# Antibody variants against a phage integrase SAM-like domain

The target was a phage integrase SAM-like domain-containing protein from Bacteroidota: MAGTFQKNTLIRYRNIRDLYLQHKTEDIPDTVVLRKYIYPIHAISRTTLNTILNTQIDKELLKFSTNGR

The starting antibody Fv, numbered sequentially along each chain (H: heavy, L: light, target residues unprefixed), was: VH: QVQLVQSGAEVKKPGASVKVSCKASGYTLYYSLINWMRQAPGQGLEWMGWIFKKINFETYADKFQGRVTFTLDTSISTAYMELSRLRSDDTAVYYCARREREDTPGLHYWGQGTLVTVSS VL: DVVMTQSPLSLPVTLGQPASISCRSSQSLYRPYSGNYLHWYLQKPGQSPQLLIYLVSNRESGVPDRFSGSGSGTDFTLKISRVEAEDVGVYYCMQSFQPPYTFGQGTKLEIK

In silico complex, binder last:
């Protein structure tokens, strides 16, 4: 589990995850999704993509949206 | 050939829950991003959220957060949408859909729809 | 949320004549190297929606070449060069740029 997240990092992770979800199928490997659709925009490594996909992004973002509310 | 076959029409009272099934053939659900939409009578389409087993992920549109749950049973190739605390404005045809396996984004395959009627 | 606005909402057309449907988004749907995440669907009477065009201008398999799409950024158009009876139904644009995915209000095409 990742430790402390910055809000802007989580927003970027969410954008990348959602882009991955839009393009990923059983016939399109993760490396192809990364190369064709993610890397031109976000320039991340395969390891970073795996970290993003294993992060509880939405749950972590809730910590910021309920702050002081 | 890909097919999504949904469960039959349901009539419910306010406050009840409904569980709609969506059985896939021609694909494994493990790799399928399943989207759920609904359409109130005479109205447009509304996205409810999606579920993806490969990364154990589900997200719900804010409007449905807390009332809707998506699940997958990959052993019988079936996706489920359960909507609780039903209101009359939940009356709609509910659809499951997914994209094509090839690199062609968009929602290519739609179930036939399940009419859920909520009336007192 | 990205708001999708279609016009017209009702489109009576004479058989064999062209038809044009406009779709505007409240923000750009463009991503570099991917294009614009805008898709068109037809819902024929009593049926589920069916994909016509993905990523603005790509016809789905089996869709006749009288259907074409164009546009970029926030303004998109679906054209039918010669309307046939089988084209009757409600046309929706949809954005998949970001969740929640959103649809236009629909354009009901009818033969007059």

All structures and binding outcomes here were computed, and none was checked by experiment.

## CDR-H3 at T25, E26 and D27

For H:R101Q, the model expected binding to fall. The arginine had formed salt bridges with E26 and D27, rested against both, and hydrogen-bonded to T25 through its backbone. The glutamine design could not be placed reliably, so its contacts were unknown, but a neutral amide would be a weak substitute beside two acids. The starting design remained the current lead.

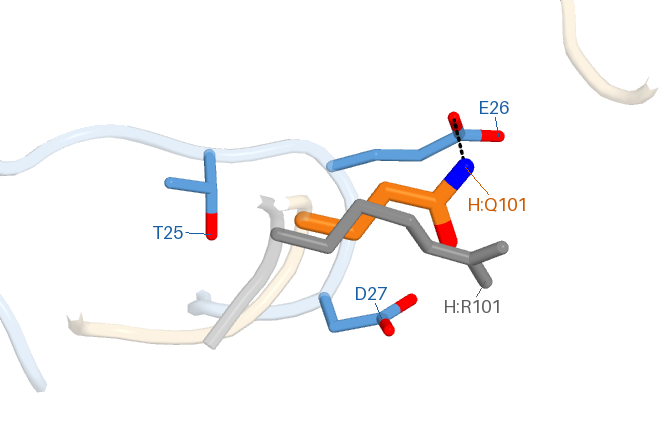
H:R101Q beside T25, E26 and D27, with the old side chain gray, the new one orange and target residues blue. Here and below, any dashes link polar atoms that lie close in one sampled model; only those that persist from model to model count as bonds in the text.

## CDR-L3 at Q22

The L:F97H design was likely to bind about as well as the current lead, and was not kept. Both residues hydrogen-bonded to Q22 through the backbone, which probably explained why the side chain mattered little. Elsewhere, L:R31 lost its contact with I41.

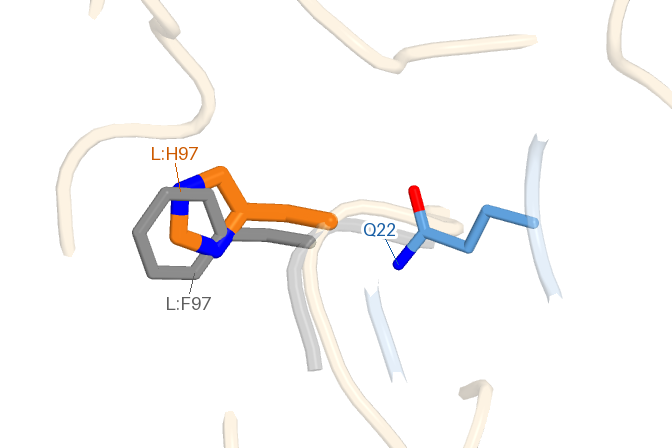
L:F97H next to target Q22.

## The heavy-chain loops from Y20 to D30

Under H:K54R, the predicted affinity did not appreciably move, and lysine stayed. Arginine preserved the hydrogen bond to Y20 and the salt bridge with D30, though packing against K24 gave way to a close approach of like charges. Meanwhile, L:R31 left I41 and gained a hydrogen bond to Q22. Either basic residue seemed an adequate partner for D30.

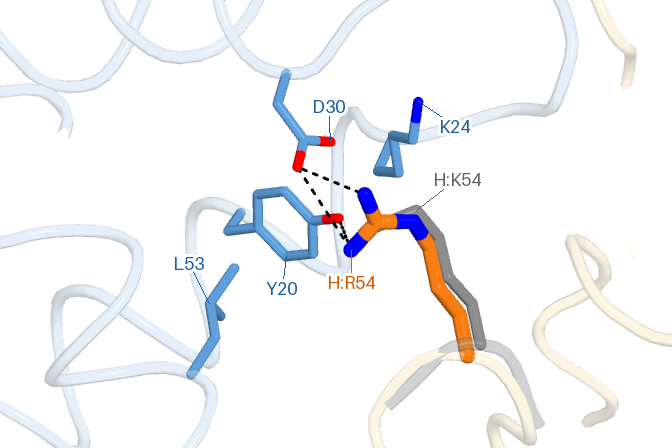
H:K54R among target Y20, K24, D30 and L53.

With H:R101W, the modelled interface was far worse than that of the current lead. No dependable pose emerged to compare with the arginine's hold on T25, E26 and D27. Tryptophan removed the positive charge, as glutamine had, and its rigid bulk may have added to the cost.

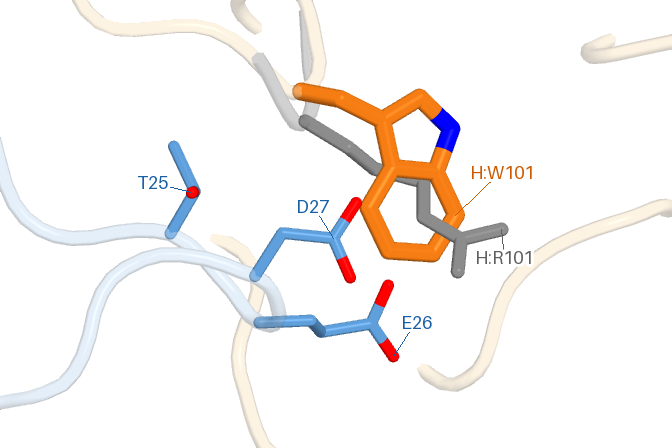
H:R101W beside target T25, E26 and D27.

The short version for H:F52P was a prediction of weaker binding. The phenylalanine, in CDR-H2, had lain against L21 and K24, whereas the proline design had no trustworthy placement. Proline offers less nonpolar surface and constrains the backbone, and either effect could have been responsible.

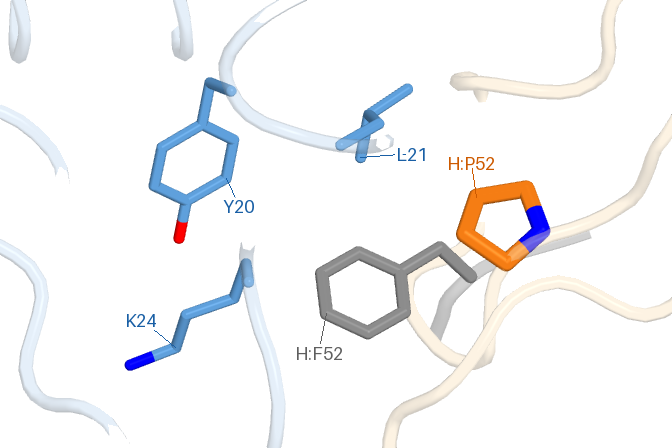
H:F52P near target Y20, L21 and K24.

When the binder took on H:L33F, the computed result was a decline in binding. This CDR-H1 leucine had also touched L21. The new pose was too uncertain to read, but since both residues are hydrophobic, the ring's size or shape was a plausible cause.

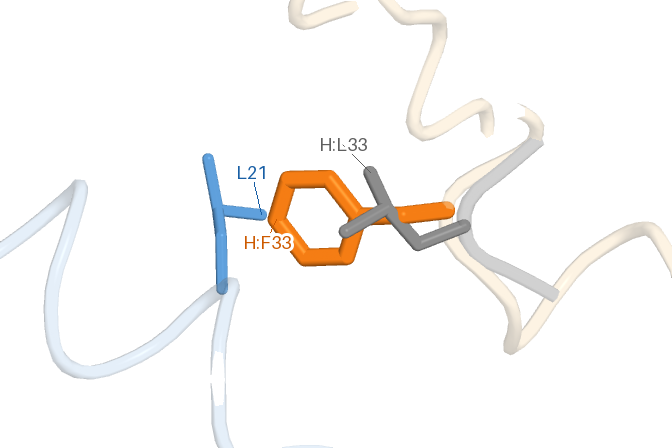
H:L33F near target L21, with the variant overlaid on the earlier design's pose.

For H:R98K, the model expected binding to hold. Lysine maintained this CDR-H3 position's salt bridge with E26. Around it, H:S32 gained a hydrogen bond to E26, while H:R101 lost its bridge to that acid and H:R99 lost its bond to the H23 backbone. These shifts apparently had little net effect, and the current lead was unchanged.

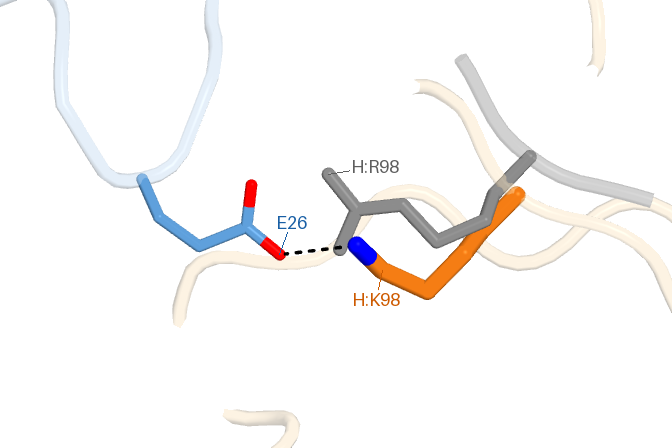
H:R98K beside target E26.

## CDR-H2 at R17 and L21

The H:F57M design was predicted to bind more tightly than the current lead, and took its place. Methionine contacted R17 and L21, just as phenylalanine had, and nearby H:T59 gained a hydrogen bond to R17. A flexible nonpolar chain may have fitted this surface more comfortably than a rigid ring, letting its neighbor reach the target.

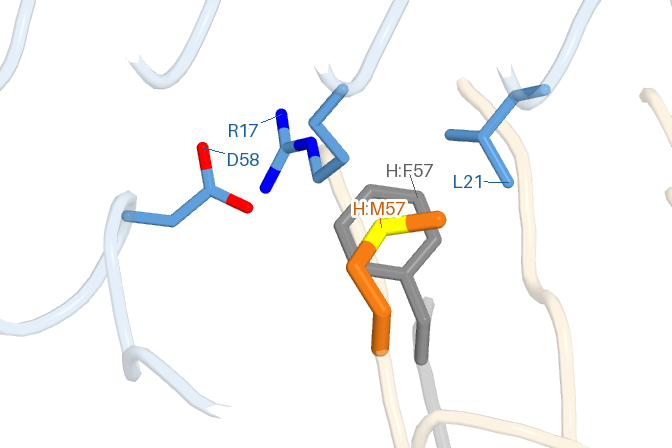
H:F57M among target R17, L21 and D58.

## CDR-H3 and CDR-H2 near the acidic stretch

Under H:E100S, the predicted affinity moved upward, and this replacement was carried forward with H:F57M. Glutamate and serine each only grazed T25, so direct contacts did not explain the gain. Removing a negative charge from the loop facing E26 and D27 may have eased repulsion, which can act without contact.

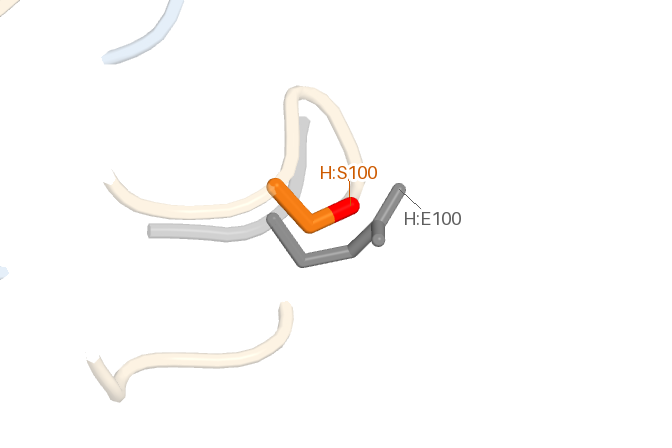
H:E100S, with no target residue near enough to draw.

With H:R101V, the computed interface was much poorer than that of the current lead. Valine retained the backbone hydrogen bond to T25 and the packing against E26 and D27, but lost the salt bridge that arginine made with D27. With the other contacts intact, this pointed to charge as the arginine's main contribution.

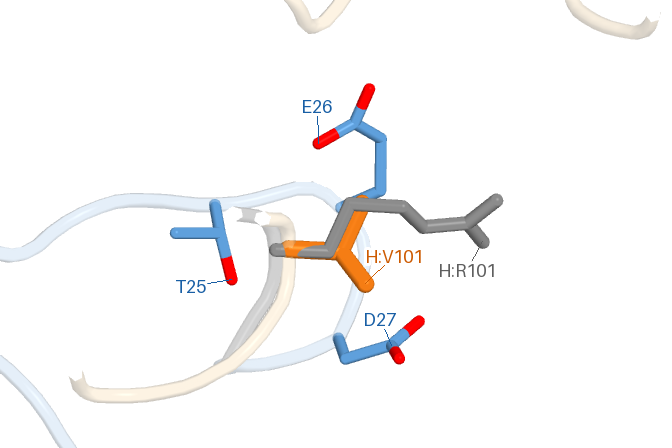
H:R101V beside target T25, E26 and D27.

For H:K54Y, in short, the prediction was worse binding. Tyrosine still leaned on K24, but exchanged the salt bridge with D30 for packing and a hydrogen bond, while L:S96 gained a hydrogen bond to Q22. Since arginine had been tolerated here, D30 appeared to prefer a positive partner to a neutral donor.

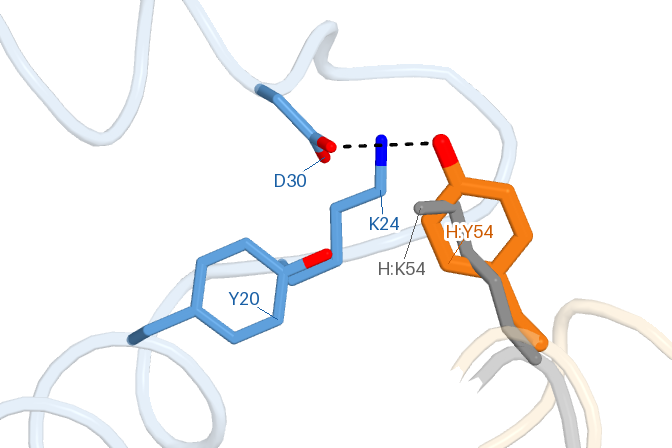
H:K54Y among target Y20, K24 and D30.

## CDR-L3, CDR-H3 and CDR-L1 from Q22 to D27

When the binder took on L:Y101L, the result was essentially no change in predicted binding. At this CDR-L3 position, both tyrosine and leucine merely brushed Q22, suggesting that neither contributed much directly. The current lead kept its tyrosine.

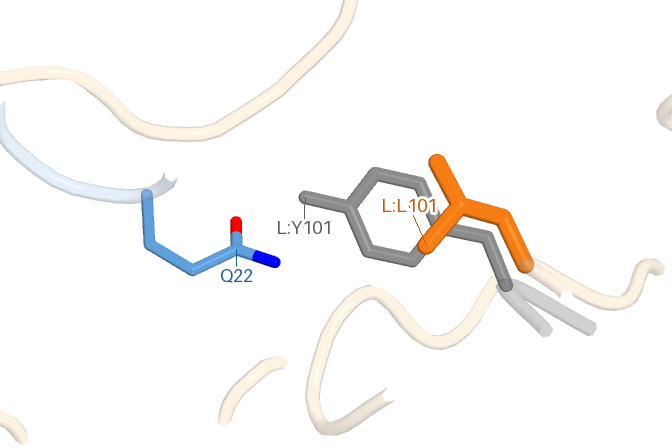
L:Y101L near target Q22.

For H:R101H, the model expected binding to fall sharply. Histidine kept the backbone bond to T25 but gave up the packing against E26 and D27 and the salt bridge with D27. Elsewhere, H:F52 parted from K24 and H:R99 from T25. New hydrogen bonds, from H:R99 to the K24 backbone and between H:D103 and H23, evidently did not compensate. Shorter than arginine and mostly uncharged at neutral pH, histidine was probably ill suited to these acids.

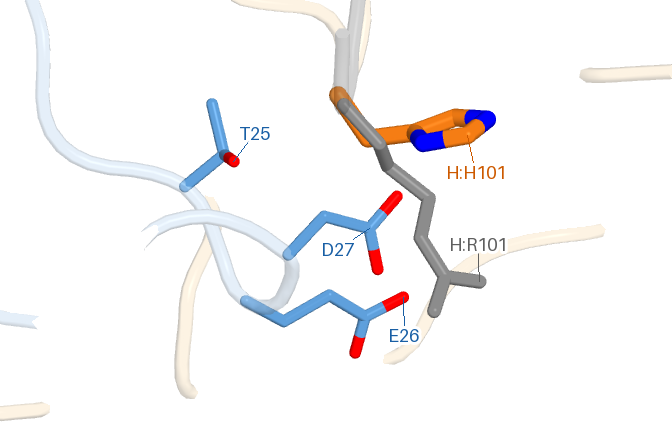
H:R101H beside target T25, E26 and D27.

The L:Y37L design was expected to bind more strongly than the current lead, and succeeded it. The CDR-L1 tyrosine had touched Q22 and H23 and hydrogen-bonded to H23, whereas leucine reached only Q22. However, L:R31 gained a hydrogen bond to Q22, L:Y33 took over its contact with I41, and the H:N56 backbone bonded to Q56. The smaller side chain may have let both chains settle more favorably, outweighing the local loss.

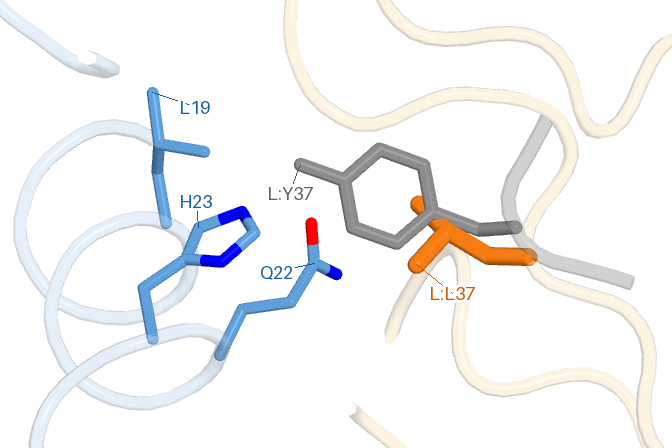
L:Y37L among target L19, Q22 and H23.

## CDR-H2 around R17 and L53

Under H:I55Y, the modelled affinity moved downward. Isoleucine had nestled against R17 and L53, while tyrosine contacted Y20, L53 and N54 and hydrogen-bonded to D30. Although H:M57 now reached L53, H:K54 lost its bond to Y20 and its contact with K24, and H:T59 no longer packed against D58. The larger ring seemed to gain its contacts at its neighbors' expense.

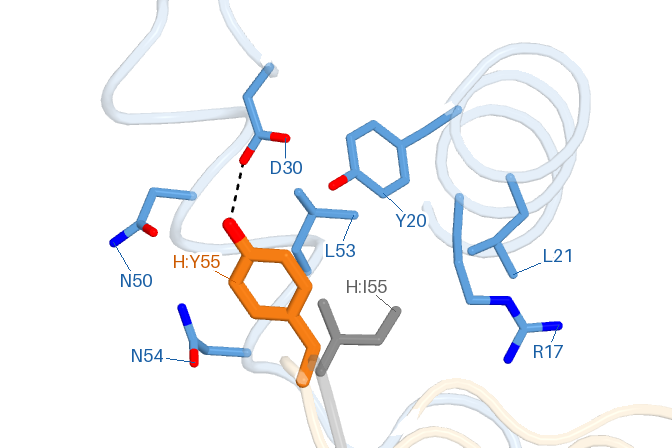
H:I55Y surrounded by target residues including R17, Y20, D30, L53 and N54.

With the reversion H:M57F, the predicted interface was far worse than that of the current lead. Both side chains again met R17 and L21, but the design lost the packing of H:W50 against D18 and of H:T59 against D58, along with the H:N56 backbone bond to Q56. As before, methionine's advantage appeared to lie in what it allowed the rest of the loop to do.

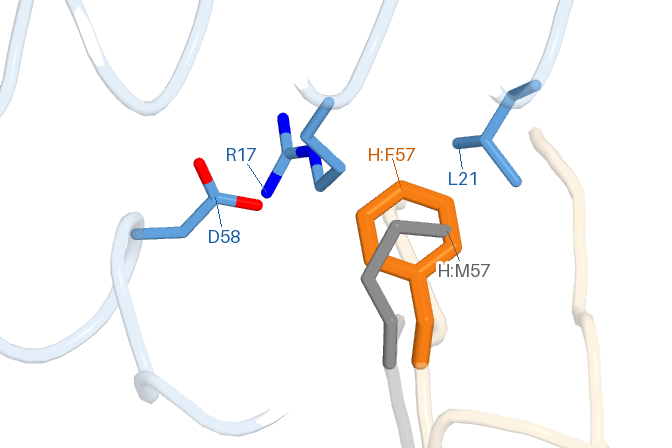
H:M57F among target R17, L21 and D58.

## The whole interface

The best design overall carried H:F57M/H:E100S/L:Y37L, had a confidently modelled interface, and was predicted to bind far better than the start. Its sequence was: VH: QVQLVQSGAEVKKPGASVKVSCKASGYTLYYSLINWMRQAPGQGLEWMGWIFKKINMETYADKFQGRVTFTLDTSISTAYMELSRLRSDDTAVYYCARRSREDTPGLHYWGQGTLVTVSS VL: DVVMTQSPLSLPVTLGQPASISCRSSQSLYRPYSGNLLHWYLQKPGQSPQLLIYLVSNRESGVPDRFSGSGSGTDFTLKISRVEAEDVGVYYCMQSFQPPYTFGQGTKLEIK

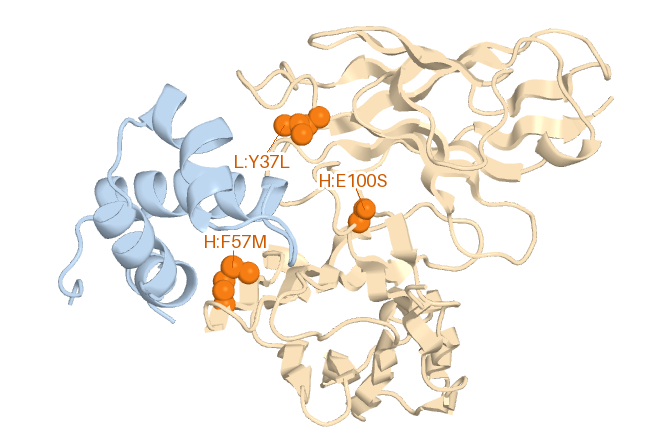
The final complex, with the target pale blue, the binder pale orange and side chains that differ from the start as orange spheres.

The predictions favored positive charge opposite the target's acidic stretch: arginine at H:101 for D27, and lysine or arginine at H:98 for E26 and at H:54 for D30. Serine was preferred to glutamate at H:100. H:D103 paired with K36, although it was never varied.

Around R17, L21 and L53, they favored nonpolar side chains of particular shapes, namely H:L33, H:F52, H:I55 and the flexible H:M57. At Q22, they preferred leucine to tyrosine at L:37, with L:R31 and the L:S96 backbone supplying hydrogen bonds. L:97 and L:101 each tolerated the one replacement tried.

The choices to avoid, by these predictions, were neutral residues at H:101, tyrosine at H:54, proline at H:52, and the aromatic rings tried at H:33, H:55 and H:57.